# Side-chain substitutions in a minibinder against archaeal ribosomal protein eL30

This site on the archaeal large ribosomal subunit protein eL30 poses a problem of mixed chemistry. Its loops display a phenylalanine and prolines alongside lysines, hydroxyl groups and exposed backbone, so a binder must cover nonpolar surface while accommodating the polar atoms next to it.

Target sequence: MAVDISKEIRRAVDSGKTVFGLKQSSKSVLTGSGKLLIVAGNTPAKIREKAIGEAGVSSIPVYEFNGSGLELGSVCGKPFTVSLMVVEDEGKSKVVEAVTKKAVKAK

Starting minibinder, 82 residues: GEPSPAEDRELRRHHMNNLRNQARRFLALAGNELAPDIEAALKGEKAAIRKLARKLEAYARRHPRFREPVDAIVDNLEGLLQ

All structures and outcomes here were computed, with no affinity measurements behind them. The starting binder met the target mainly through its helices 1 and 4. Each variant carried one mutation and was compared with the template, meaning the best design up to that point.

## P69H

Replacing the binder's P69, in helix 4, with histidine was predicted to be beneficial. The proline had only grazed target P79 and F80, whereas the histidine settled against both. A flat imidazole ring suits proline and phenylalanine surfaces, and removing a proline may also have eased the helix, though this variant could not separate those effects. P69H became part of the template.

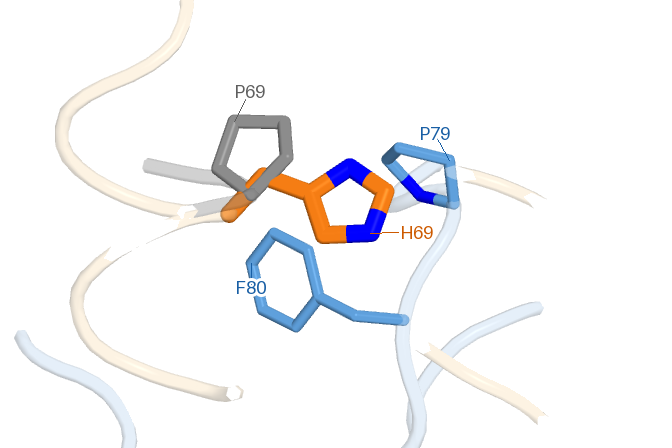
P69H beside target P79 and F80, with the old side chain in gray, the new one in orange and target residues in blue. Each close-up shows one of several predicted models, with close polar atoms joined by dashes; the text follows the consensus of the predictions, so the two can differ.

## H69D

Aspartate at the same binder position was predicted to be deleterious. The histidine's close fit against target P79 and F80 dwindled to a marginal contact. Aspartate is short and prefers to stay hydrated, which probably made it a poor partner for these nonpolar rings. The template kept H69.

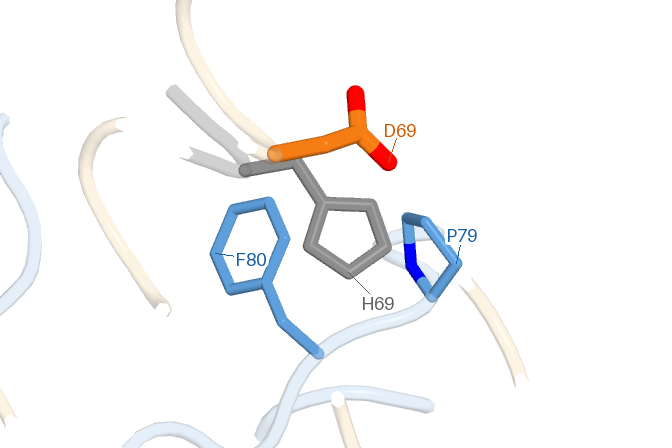
H69D, shown with target P79 and F80.

## E68V

The prediction for E68V, also in binder helix 4, was strongly deleterious. The glutamate had lain against target F20 and F80 while forming a salt bridge with target K78. Valine retained only the F80 contact.

Glutamate has a short hydrocarbon stem ending in a charge, and this spot apparently used both. Hydrogen bonds appeared elsewhere, from the backbone of binder G1 to target K46 and from binder N18 to target S83, but did not make up the loss. E68 stayed.

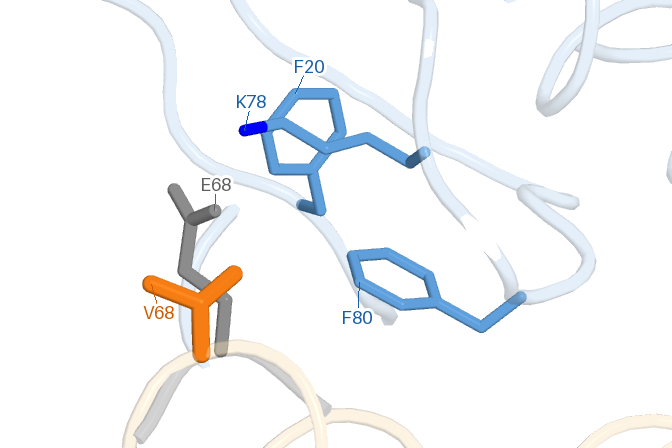
E68V among target F20, K78 and F80.

## N18H

In binder helix 1, N18H was predicted to be deleterious. The asparagine had rested against target T81. Histidine kept that contact and added hydrogen bonds to target T81 and S83, so the contacts did not explain the result. The larger ring may have carried a cost in strain or desolvation, since an interface hydrogen bond usually replaces one to water. N18 was retained.

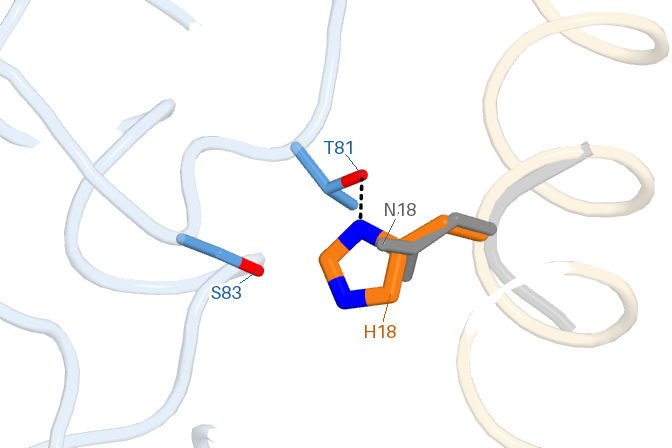
N18H next to target T81 and S83.

## E10R

Reversing a charge in binder helix 1 with E10R was predicted to be deleterious. The glutamate had leaned on target P44, while arginine found no lasting contact with the target. The longer side chain may have fitted poorly beside the proline, and a positive charge could have been unwelcome near target K46. The template was unchanged.

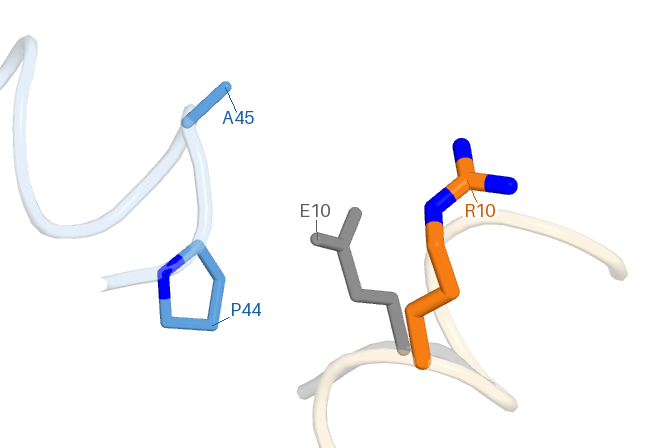
E10R near target P44 and A45.

## H69N

H69N, in binder helix 4, was predicted to be deleterious. Like aspartate, asparagine only skimmed target P79 and F80, where histidine had sat snugly. Because asparagine is uncharged, charge alone could not account for the pattern here. Proline, aspartate and asparagine all made little contact and all ranked below histidine, suggesting that the ring's reach and surface mattered. H69 remained.

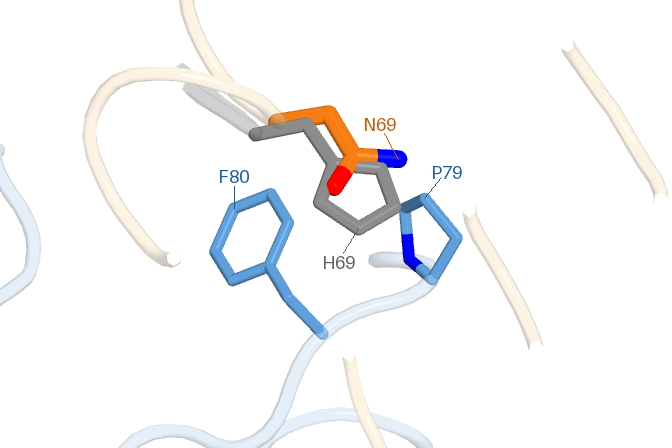
H69N alongside target P79 and F80.

## L29K

L29K, in binder helix 1, came out neutral in the prediction. Leucine and lysine each lay against target P79. The methylene groups of lysine can stand in for a hydrophobic side chain while its amine stays in water, which plausibly happened here. With no advantage to the mutation, the template kept L29.

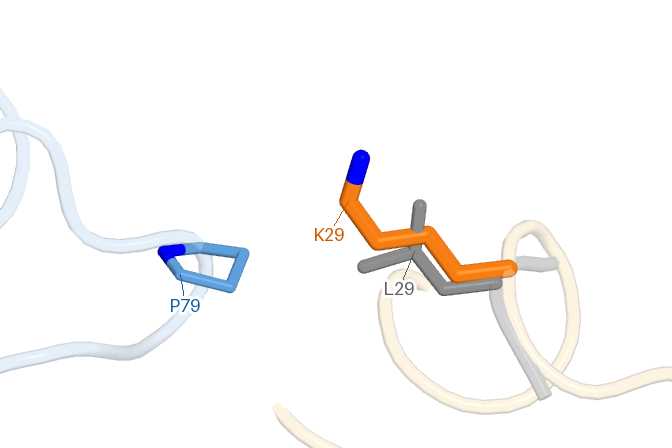
L29K with target P79.

## Q22L

Exchanging Q22 in binder helix 1 for leucine was predicted to be strongly deleterious. The glutamine had contacted target F80 and hydrogen bonded to the backbone of target T81. Leucine preserved the contact with F80 but had no polar group for the hydrogen bond. Elsewhere, binder H14 lost its hydrogen bond to target S83.

A likely explanation is that leucine covered a polar backbone group without giving it a partner, although the loss at H14 may have contributed. Q22 was kept.

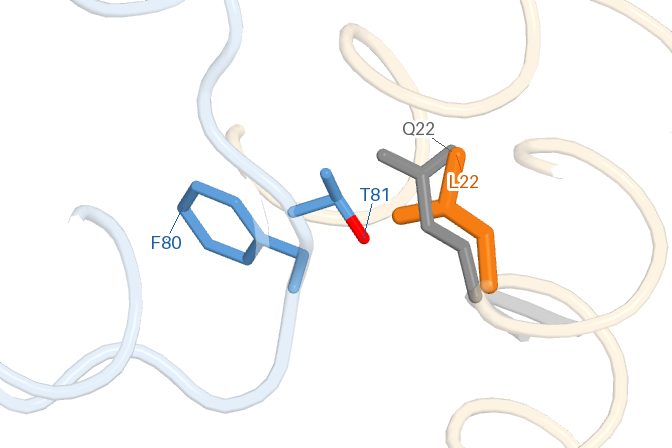
Binder mutation Q22L beside target F80 and T81.

## A72I

A72I, in binder helix 4, was predicted to be beneficial. Alanine had reached only target F80, whereas isoleucine extended to target F20 and G21 as well. A hydrogen bond also formed between binder N18 and target S83.

The larger hydrocarbon probably filled space that the methyl group had left open beside the phenylalanines, where glycine's lack of a side chain allows a close approach. A72I joined P69H in the template.

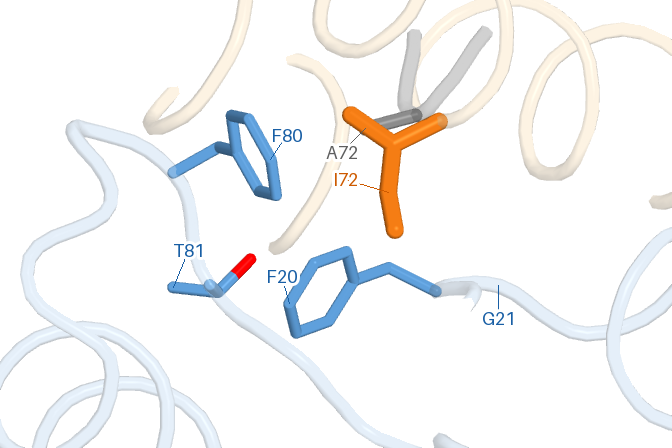
A72I amid target F20, G21, F80 and T81.

## E10W

Tryptophan in place of binder E10 was predicted to be strongly deleterious. Both side chains contacted target P44, and the hydrogen bond from binder N18 to target S83 disappeared. Those changes did not readily explain so large a penalty. Taken with E10R, the result suggested that this part of helix 1 disfavored extra bulk, the loss of its negative charge, or both. The glutamate stayed.

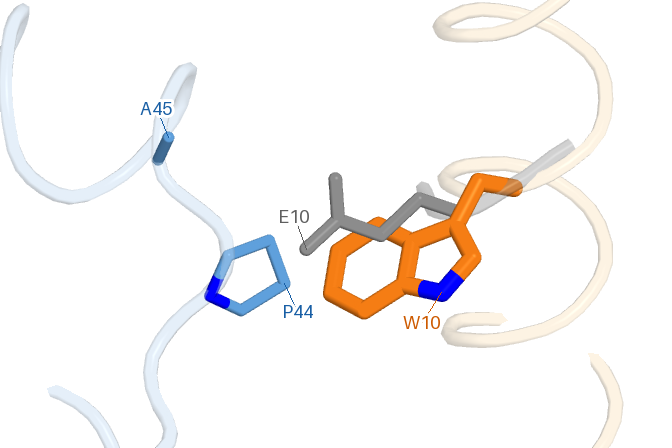
E10W, shown with target P44 and A45.

## R25L

The helix 1 mutation R25L was predicted to be deleterious. Binder R25 had rested on target P79 and leucine did likewise, leaving no obvious cause in the contacts. Arginine's long, flexible stem and water-compatible tip may have suited this position better than a compact, branched hydrocarbon. R25 remained in the template.

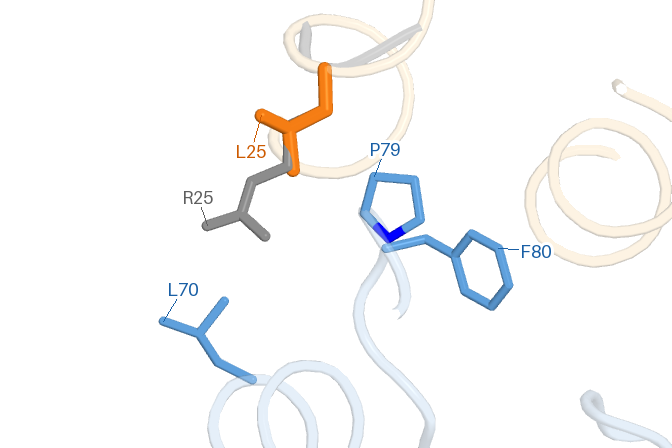
R25L near target L70, P79 and F80.

## D75E

Lengthening binder D75 in helix 4 to glutamate was predicted to be deleterious. Both acids sat against target G21 and L22 and hydrogen bonded to the backbone of target L22 and K23. Farther away, binder N18 lost its hydrogen bond to target S83.

Target L22 and K23 lie at the start of a helix, where free backbone NH groups commonly welcome a carboxylate. Reaching them with an extra methylene may have strained the side chain or nudged the binder. D75 was retained.

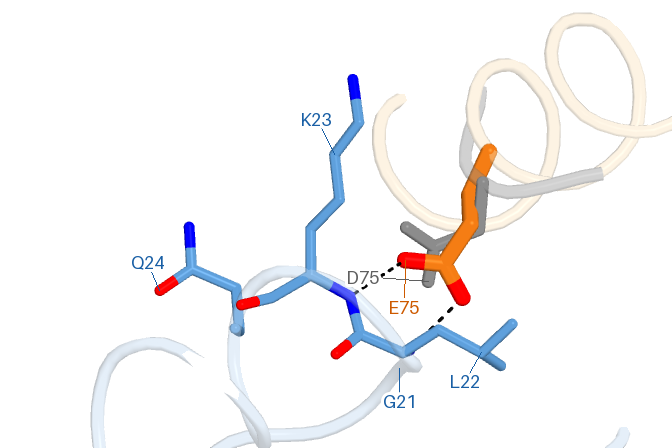
D75E beside target G21, L22, K23 and Q24.

## H15W

For H15W, in binder helix 1, the predicted effect was deleterious. Histidine had scarcely reached target L22 and I47, and tryptophan made firm contact with both. However, binder E10 came away from target P44, binder H14 lost its hydrogen bond to target S83, and binder N18 lost its hydrogen bond to target T81. The indole seemed to gain its local fit by unseating neighbors along the helix. The template kept H15.

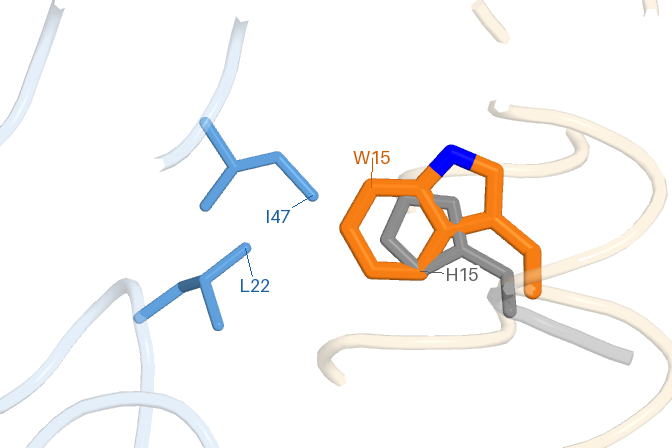
H15W with target L22 and I47.

## N21I

N21I, in binder helix 1, was predicted to be beneficial. Both residues lay against target T81, so no new contact explained the gain. Isoleucine may have matched the threonine's methyl group better, and it generally favors a helix more than asparagine does.

The hydrogen bond from binder N18 to target S83 was lost here too, which argued against blaming it alone for the E10W and D75E outcomes. N21I was carried forward with P69H+A72I.

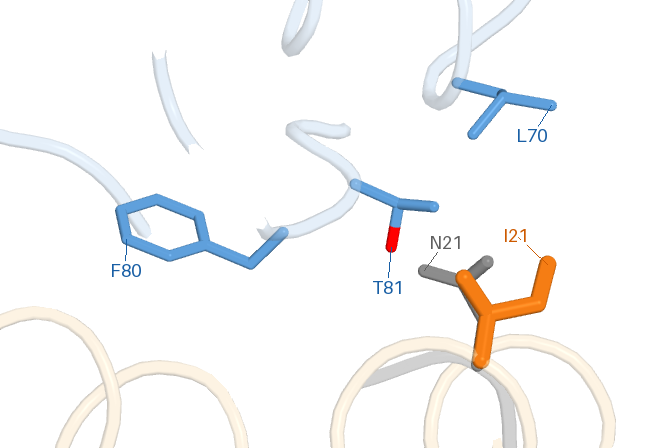
N21I among target L70, F80 and T81.

## I72K

Lysine in place of binder I72 was predicted to be strongly deleterious. In this template, isoleucine contacted target F20 and F80, and lysine touched those as well as target G21. One turn along helix 4, however, binder D75 lost its contact with target G21 and its hydrogen bond to the backbone of target K23.

Placing a charge against the phenylalanines probably carried a desolvation cost, and the amine may also have drawn D75 out of position. I72 stayed.

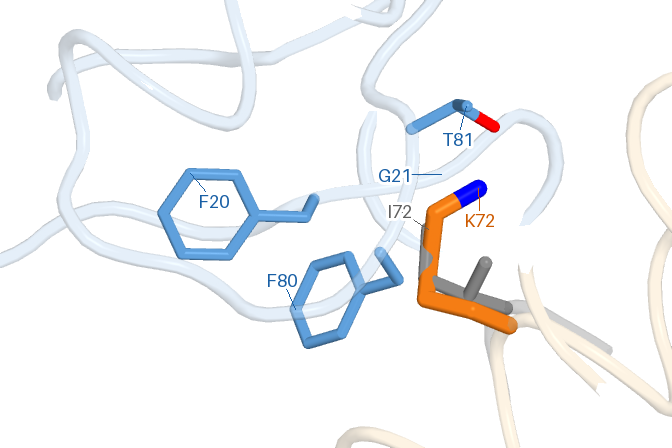
I72K next to target F20, G21, F80 and T81.

## K43G

K43G, in binder helix 2, was predicted to be neutral. Neither lysine nor glycine made a persistent contact with the target, consistent with a position outside the interface. Glycine can destabilize a helix, but no such cost was evident in this comparison. The mutation was not carried forward.

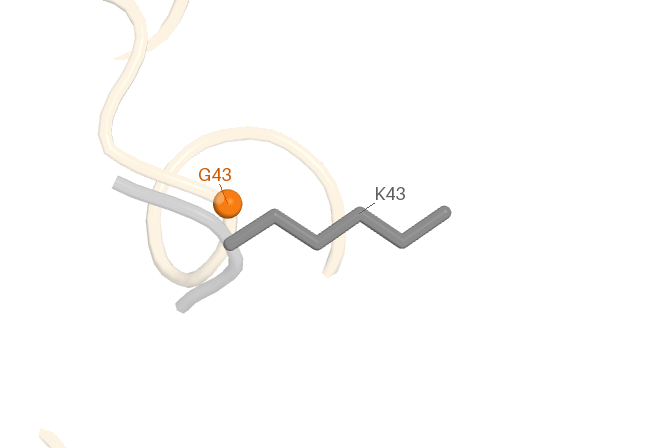
K43G, with no target residue close enough to be drawn.

## N21I+P69H+A72I

The best design of the series combined N21I+P69H+A72I. Relative to the starting binder, this set was predicted to be strongly beneficial, and the interface was modelled with confidence.

Final sequence: GEPSPAEDRELRRHHMNNLRIQARRFLALAGNELAPDIEAALKGEKAAIRKLARKLEAYARRHPRFREHVDIIVDNLEGLLQ

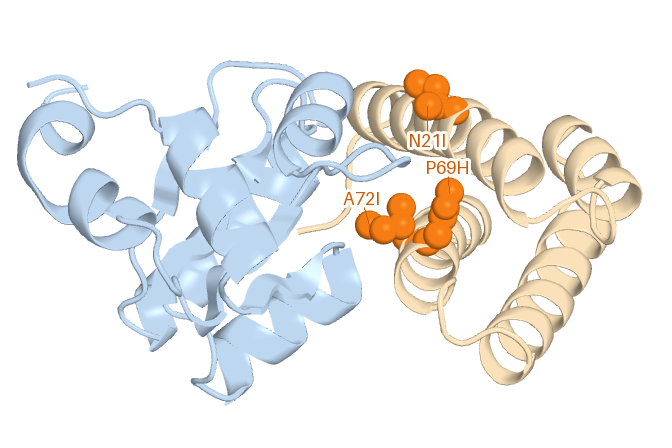
The whole final complex, with the target in pale blue, the binder in pale orange and side chains that differ from the start as orange spheres.

## What eL30 wants from a binder

The predictions favored close coverage of target F20, P79 and F80 by binder helix 4. That meant a sizeable hydrophobic residue, isoleucine, at position 72 and a histidine ring at 69. Glutamate at binder position 68 supplied both contact with the phenylalanines and a salt bridge to target K78. On binder helix 1, isoleucine was preferred at 21, beside target T81, and arginine at 25, beside target P79, while position 29 accepted leucine or lysine.

Where the target offered backbone, the predictions favored polar side chains of suitable length: binder Q22 for target T81, and binder D75 for target L22 and K23. Binder E10 and N18 also outranked their replacements. Binder L11 against target P44, K46 and I47, binder H14 against target P44 and S83, and the salt bridge from binder E78 to target K23 completed the modelled interface, although those positions were never varied.

The binder changes to avoid, according to the predictions, were lysine at 72, short polar residues at 69, and hydrocarbon replacements for Q22, R25 or E68. Lengthening D75 or adding bulk at 10, 15 or 18 was also disfavored, even where the larger side chain kept or gained contacts of its own.